Biochemist: The target is Ubiquitin-related modifier 1, a small ubiquitin-like protein, and the binder is a 79-residue minibinder.

Target sequence: MAAPATVTVDVEFSGGLELLFGNVRRHRVTLPASKPDSEGAAKSTPDSASSPTANASSSPADVEFLIDYLARNLLKERVELFVENGSVRPGILVLINNTDWELEGEGEYVLQPNDEIVFISTLHGG

Starting binder: SERVERALDRLLEKNPKKFLAFLARQYDEIMRMGREAKSEADLEEARRAMENLVIYAERLEARHPEKMAFFRRKLEEAQ

This is the structural model for those sequences.
């Protein structure tokens, strides 16, 4: 019916990567279902209803948005071991519902409720 | 965790080349950590990382012994 304002997914870190996140492997993460298209997105543009289809829209929350959310809100240390160039550090294995994210569109995969997102790496900071 | 194990099993079935490349990269980087260690704490970190890698490899070998046999030999050479 109405589009939900948030989306909740299950995130799991493994291989030792969980140490960067307080040694907690499983996280049930709730984040906004829409991401801003860019900085300064007129979140306060409820008055711009005159252009609802053009520039008022925002993008659906995707895996790239989730990665940024995790790095900003859950990551405890050593950000360079998780994020590189605005995305997950190369060499981290990312699985979406048991499928390699390369087959699902990588960071552009649109999050669905109760998705299982797994990040695996044995390289971590202590 | 069953979620992680299911994910790894499916990856090995669907894209074994990528999974084995991932393991090989982890192995090489762990070996470098050991060579470049400056303290006992650094060495301990490398040992723990290798133990985790071996656990993943052993759990998957039972289902795909041919694909994992080559990588297992490489891991045994590190010990």
């Amino acid at each position: 019916m109405a589009a939900p304002a948030t989306v909740t997914v299950d995130v799991e870190f493994s291989g030792g990567l969980e140490l960067l996140f307080g040694n907690v492997r499983r996280h049930r993460v709730t984040l906004p279902a829409s991401k801003p298209d860019s900085e300064g997105a007129a979140k306060s543009t409820p008055d711009s209803a005159s252009s609802p289809t053009a520039n008022a829209s925002s993008s659906p929350a995707d895996v790239e948005f989730l990665i940024d959310y995790l790095a900003r809100n859950l990551l405890k240390e050593r950000v360079e071991l998780f994020v590189e160039n605005g995305s997950v550090r190369p060499g981290i294995l990312v699985l979406i519902n048991n499928t390699d994210w390369e087959l699902e569109g990588e960071g552009e995969y649109v999050l669905q409720p109760n998705d299982e997102i797994v990040f695996i790496s044995t390289l971590h900071g202590g | 965790s069953e979620r992680v194990e299911r994910a790894l099993d499916r990856l090995l079935e669907k894209n074994p080349k990528k999974f084995l490349a991932f393991l090989a990269r982890q192995y090489d980087e762990i070996m470098r950590m050991g060579r470049e260690a400056k303290s006992e704490a650094d060495l301990e970190e490398a040992r723990r990382a290798m133990e985790n890698l071996v656990i993943y490899a052993e759990r998957l070998e039972a289902r795909h012994p041919e694909k994992m046999a080559f990588f297992r030999r490489k891991l045994e050479e590190a010990q």

What is the site like?

Structural biologist: The binder's helices lie across target strands carrying the hydrophobic Leu93, Leu95, Val118 and Ile120. Around these are the acidic Glu12, Glu116, Asp100 and Glu102, and loops bearing Gly15, Gly91, Thr122 and Leu123. All structures and binding outcomes here are predicted rather than measured.

Biochemist: What happens in the first round, with L11N, R25K and N52D?

Structural biologist: Binder Leu11 rests on target Leu93 and Asp100, Arg25 meets target Gly91, and Asn52 grazes target Gly15. Computed binding goes down sharply, so the starting design remains the incumbent, our best so far. No reliable pose emerges. Putting polar asparagine against a hydrophobic patch may be costly, though the replacements are not separated.

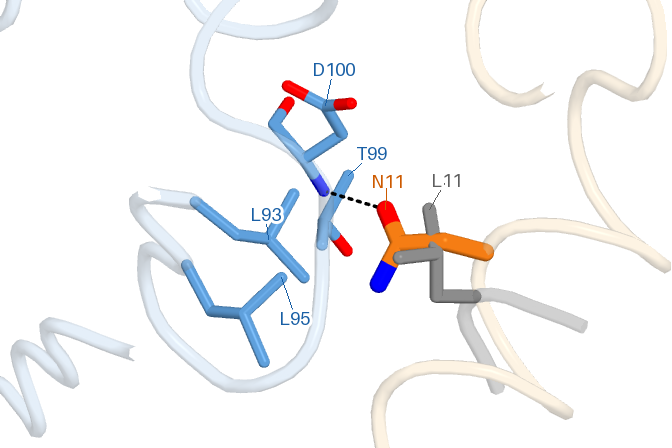
L11N near target Leu93, Leu95 and Asp100, with the old side chain gray, the new one orange and target residues blue. Only one of the repeated predictions is pictured each time, with dashes for its possible hydrogen bonds; the discussion ignores those that don't recur across predictions.

Biochemist: What about S1T and A7V?

Structural biologist: Binder Ser1 hydrogen-bonds to target Glu12, while Ala7, in the first helix, sits against target Leu95 and Asn98. The pair ranks far worse and is dropped. The binder cannot be placed with confidence, but branched valine may be too bulky for alanine's space.

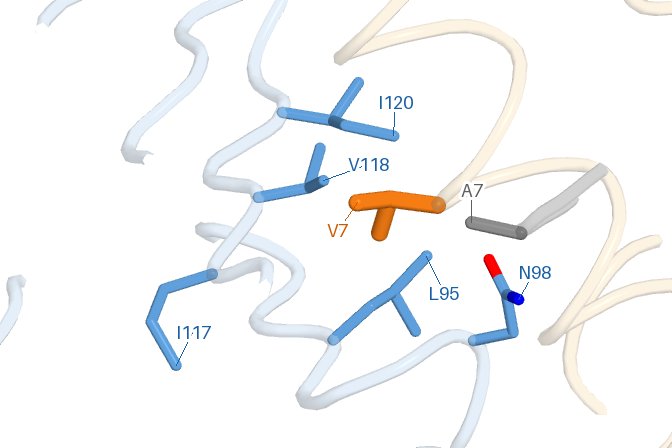
A7V, overlaid on the earlier design's pose, near target Leu95, Asn98 and Val118.

Biochemist: And L8M, K18H and Y56M?

Structural biologist: Binder Leu8 touches target Ile120, Lys18 forms salt bridges with target Asp100 and Glu102, and Tyr56 hydrogen-bonds to the backbone of target Gly15. Predicted affinity is about the same, and the incumbent stays. Met8 keeps the Ile120 contact, His18 hydrogen-bonds to Asp100, and Met56 meets target Thr122. New contacts may offset the lost salt bridges.

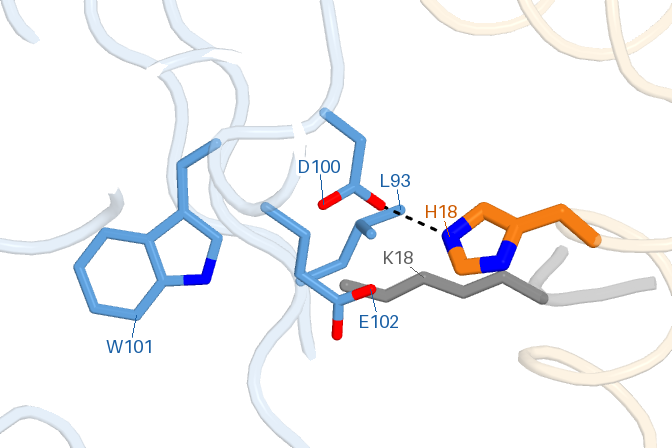
K18H beside target Asp100 and Glu102.

Biochemist: How do R10A, N15R and R25Y fare?

Structural biologist: Binder Arg10 lies against target Asn98, Asn15 in a loop brushes target Asp100, and Arg25 in the second helix meets target Gly91. Computed binding goes up greatly, and all three are carried forward. Ala10 only grazes Asn98, Tyr25 covers Gly91, and Arg15 forms salt bridges with target Asp100 and Glu102 while touching Leu103. Charge pairing and a flat ring against glycine could both contribute.

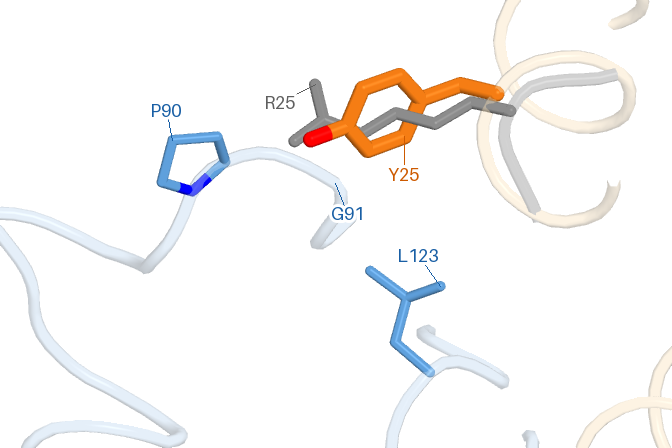
R25Y near target Pro90, Gly91 and Leu123.

Biochemist: What do L11F and K14Q do in the first helix?

Structural biologist: In this incumbent, Leu11 contacts target Leu93, Leu95 and Asp100, while Lys14 has no consistent partner. The variant ranks better and becomes the incumbent. Phe11 keeps the same neighbors, and Gln14 reaches target Thr99 and Leu103 and hydrogen-bonds to the Asp100 backbone. Fuller hydrophobic packing, the added bond or both may be responsible.

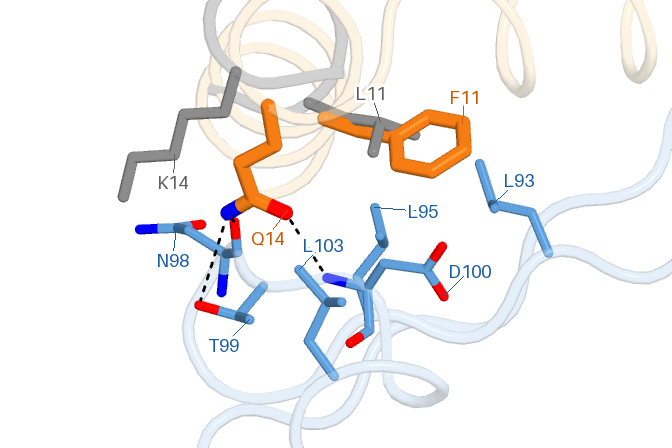
L11F and K14Q among target Leu93, Leu95, Thr99, Asp100 and Leu103.

Biochemist: What follows from Q14W and Y56Q?

Structural biologist: Binder Gln14 has those contacts, and Tyr56 hydrogen-bonds to target Ser14 and the Gly15 backbone. Predicted affinity is much lower, so neither is kept. Without a trustworthy pose the cause is uncertain, but tryptophan may not fit where glutamine bonds.

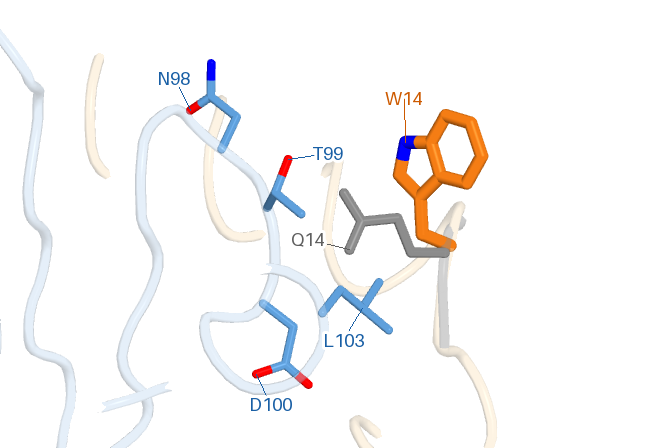
Q14W near target Thr99, Asp100 and Leu103.

Biochemist: And E5D with Y56I?

Structural biologist: Binder Glu5 makes no lasting target contact, and Tyr56, in the third helix, still bonds to target Ser14 and Gly15. This design ranks higher and becomes the incumbent. Asp5 stays unengaged, Ile56 only skims target Gly15, Ile120 and Thr122, and binder Lys18 regains packing against target Asp100. These contacts do not readily explain the gain, though the tyrosine's bonds seem dispensable.

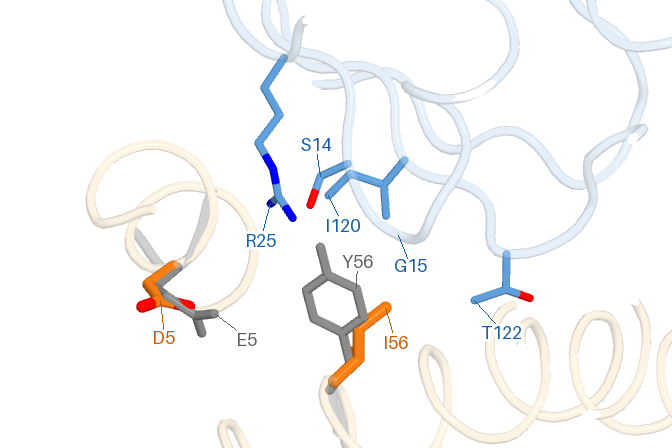
Y56I and E5D with target Ser14, Gly15, Ile120 and Thr122.

Biochemist: What about F22Y and Q26S in the second helix?

Structural biologist: Binder Phe22 rests on target Leu93, while Gln26 hydrogen-bonds to target Gly91 and Thr122 and touches Leu123. Computed binding goes down steeply, and the incumbent stands. Tyr22 still meets Leu93, but the short Ser26 hardly reaches the target loop. Lost hydrogen bonds or the added tyrosine hydroxyl could account for it.

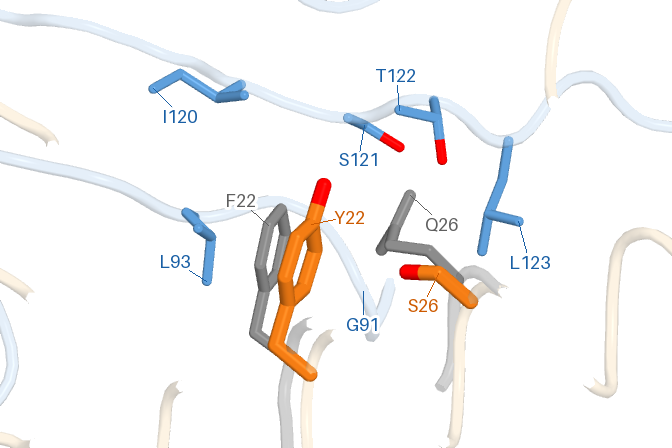
F22Y and Q26S near target Gly91, Leu93, Thr122 and Leu123.

Biochemist: How does F22Y do alongside K17E?

Structural biologist: Binder Lys17 has no regular target partner, and Phe22 has its Leu93 contact. The pair ranks far lower and is set aside. Tyr22 keeps that contact and hydrogen-bonds to the backbone of target Ile120. Perhaps the bond does not repay the cost of taking a hydroxyl out of water.

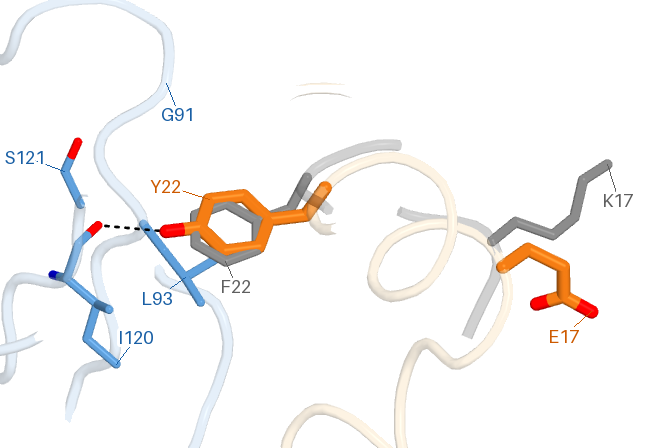
F22Y and K17E with target Leu93 and Ile120.

Biochemist: And F22Y with I55R?

Structural biologist: Unlike Phe22, binder Ile55 makes no sustained contact with the target. Predicted affinity is far lower, leaving the incumbent in place. Arg55 finds no partner, and Tyr22 bonds to the backbone of target Gly91. Binder Tyr25 loses Gly91, and Gln26 loses its bond to the target's Thr122 backbone, suggesting that the hydroxyl disturbs its neighbors.

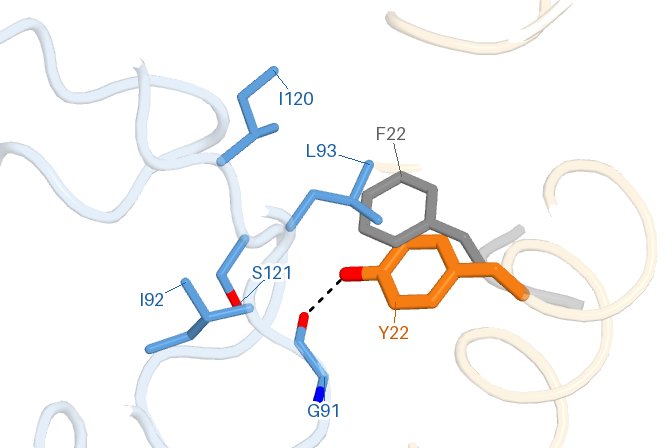
F22Y among target Gly91, Leu93 and Ile120.

Biochemist: What comes of Q14K and Y25R?

Structural biologist: Binder Gln14 engages target Thr99, Asp100 and Leu103, and Tyr25 lies across target Pro90, Gly91 and Leu123. Restoring the starting residues is expected to reduce affinity, so the incumbent holds. Lys14 merely brushes Thr99, and Arg25 has no stable contact. Either loss could outweigh the contacts gained elsewhere.

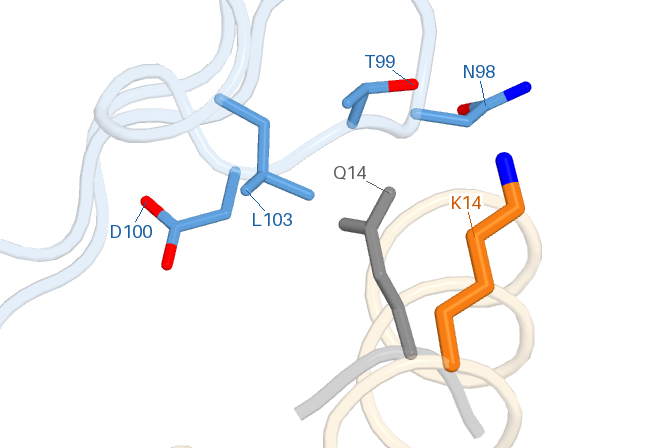
Q14K beside target Thr99, Asp100 and Leu103.

Biochemist: How does the round with F22Y and E58G go?

Structural biologist: Binder Phe22 sits on target Leu93, while Glu58 has no steady partner there. The variant ranks much worse and is discarded. Gly58 adds no contact, and Tyr22 bonds to target Gly91 as binder Tyr25 loses it. Glycine might also loosen the third helix.

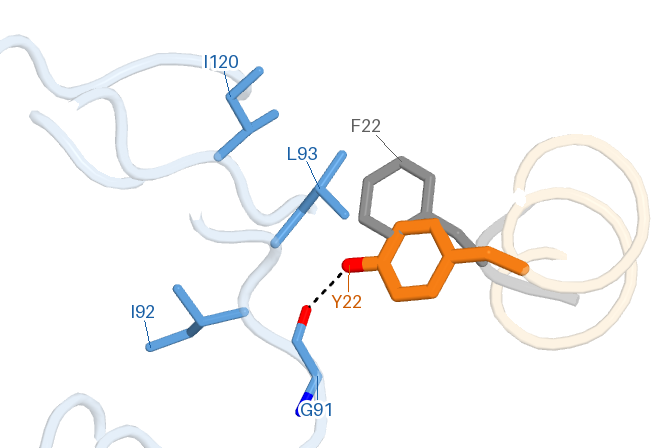
F22Y near target Gly91, Ile92 and Leu93.

Biochemist: And F22Y, Q26S and F70G together?

Structural biologist: Binder Phe22 and Gln26 hold target Leu93 and the nearby loops, while Phe70, in the fourth helix, has no persistent target contact. Computed binding goes down heavily, and none is retained. Tyr22 bonds to target Gly91, but Ser26 lacks glutamine's hydrogen bonds. Gly70 could additionally weaken the binder's fold.

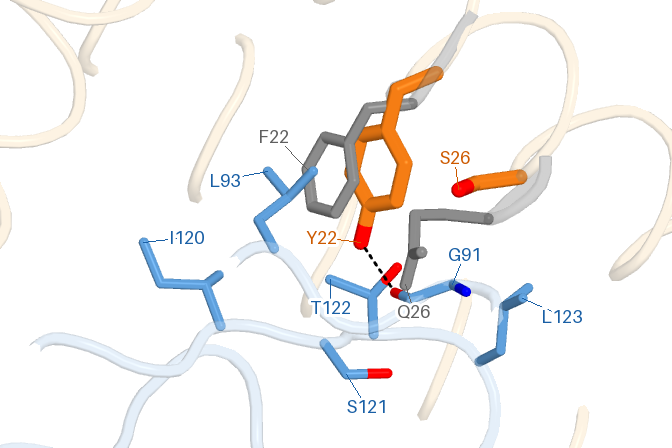
F22Y and Q26S with target Gly91, Leu93 and Thr122.

Biochemist: What about R15M with F22Y?

Structural biologist: Binder Arg15 pairs with target Asp100 and Glu102, and Phe22 touches target Leu93. This ranks far below the incumbent, which stays. Met15 lies against target Asp100 and Leu103 without salt bridges, Tyr22 takes target Gly91 from Tyr25, and binder Gln14 loses its Asp100 bond. Both replacements plausibly contribute.

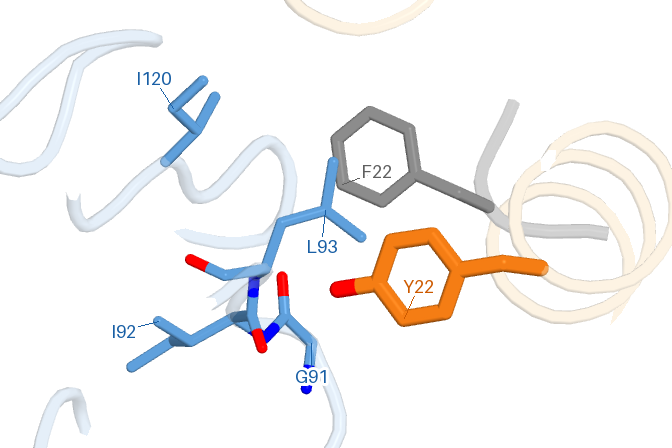
F22Y beside target Gly91, Leu93 and Ile120.

Biochemist: And F22Y with L60M and E77A?

Structural biologist: Of binder Phe22, Leu60 and Glu77, only the first consistently touches the target. Predicted affinity is lower, and the incumbent is unchanged. Tyr22 bonds to the backbone of target Ile120, the other two stay unengaged, and binder Lys18 loses packing against target Asp100 and Glu102. Losses with such varied companions implicate F22Y, although it never appears alone.

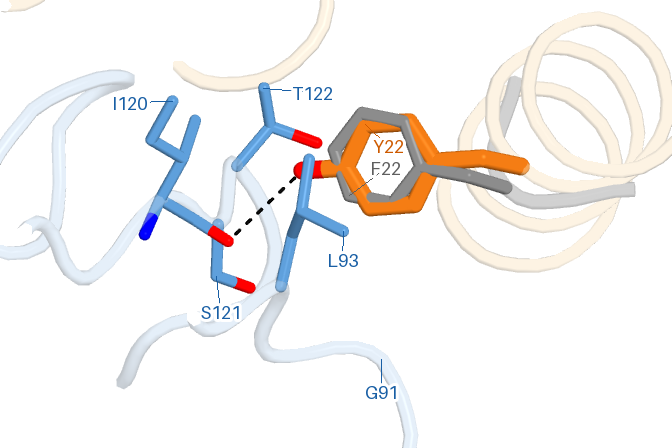
F22Y near target Leu93, Ile120 and Ser121.

Biochemist: What happens with F11L and R15D?

Structural biologist: Binder Phe11 covers target Leu93, Leu95 and Asp100, and Arg15 bridges to target Asp100 and Glu102. The design ranks worse and is not adopted. Leu11 retains only Leu93, and Asp15 puts a negative charge near Asp100. Thinner packing and repulsion are both likely costs.

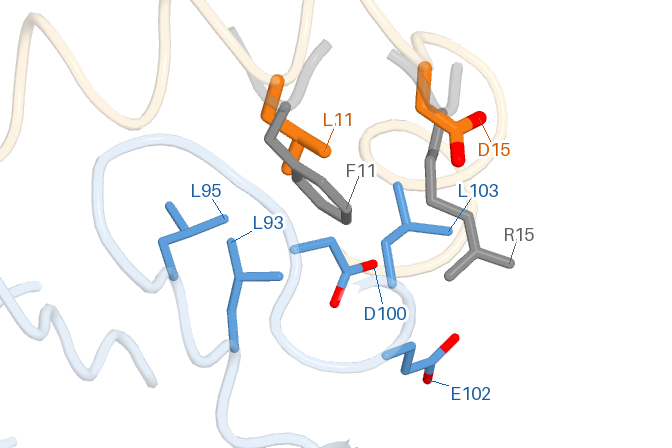
F11L and R15D among target Leu93, Leu95, Asp100 and Glu102.

Biochemist: How about F11L, R15K and L53K?

Structural biologist: Binder Phe11 and Arg15 start with those same contacts, and Leu53 leans on target Thr122. The combination is expected to reduce affinity greatly, so the incumbent remains. Lys15 preserves both salt bridges and Lys53 still meets Thr122, while Leu11 misses target Leu95. Such modest changes explain the size poorly, though partly burying Lys53's charge may matter.

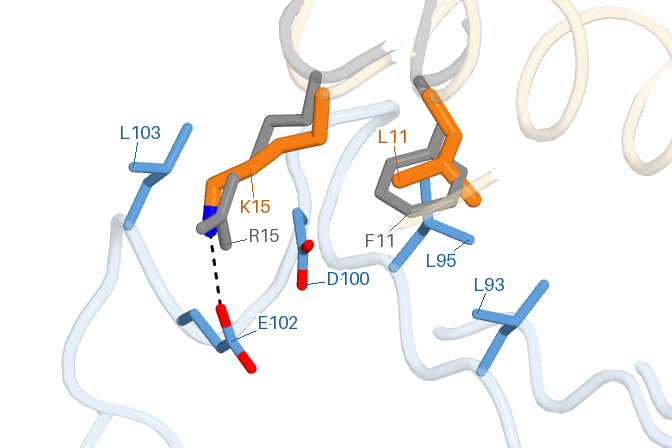
R15K and F11L with target Leu93, Leu95, Asp100 and Glu102.

Biochemist: And S1N with R3W?

Structural biologist: Binder Ser1 bonds to target Glu12. Arg3 forms salt bridges with target Glu12 and Glu116 and touches Val118, though it sits near the target's positive Arg26. Computed binding goes down markedly, and both are dropped. Asn1 keeps the hydrogen bond, while Trp3 spreads over target Asp10, Glu12, Arg26 and Glu116. The missing salt bridges are the likelier cause.

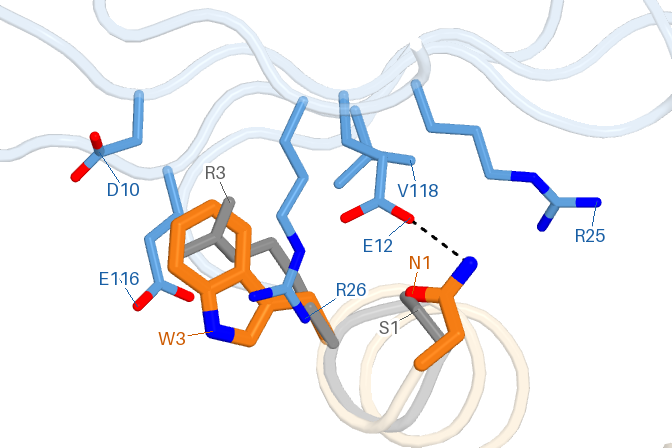
R3W and S1N near target Asp10, Glu12, Arg26 and Glu116.

Biochemist: Which design ranks highest overall?

Structural biologist: The one carrying E5D, R10A, L11F, K14Q, N15R, R25Y and Y56I. It ranks far better than the start, and its interface is modelled with confidence.

Final binder: SERVDRALDAFLEQRPKKFLAFLAYQYDEIMRMGREAKSEADLEEARRAMENLVIIAERLEARHPEKMAFFRRKLEEAQ

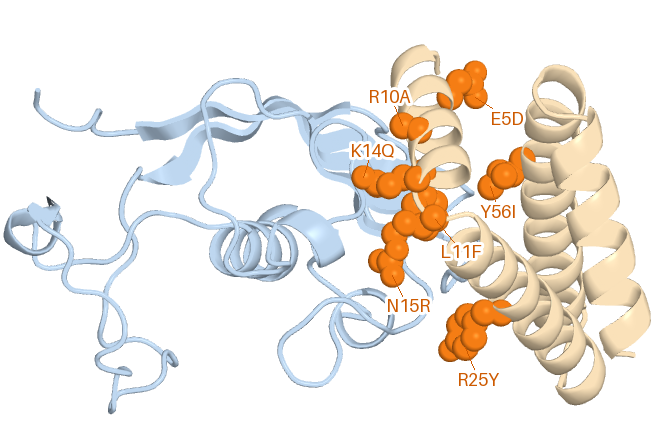
The final complex, with the target pale blue, the binder pale orange and side chains that differ from the start as orange spheres.

Biochemist: So what does this target want from a binder?

Structural biologist: The replacements come in groups, so individual preferences are inferences. The predictions favor a hydrophobic center, with binder Phe11 and Phe22 over target Leu93 and a small Ala7 against target Leu95. They favor positive side chains at the acidic edges: binder Arg3 by target Glu12 and Glu116, and binder Arg15 by target Asp100 and Glu102. Binder Gln14 and Gln26 have the reach to hydrogen-bond to the target backbone, and Tyr25 lays a ring over target Pro90 and Gly91. Binder positions 8, 18 and 56 appear more tolerant.

In the binder, the predictions argue against tyrosine at 22, added bulk at 7 or 14, a smaller or polar residue at 11, a short one at 26, and giving up the positive charge at 3 or 15.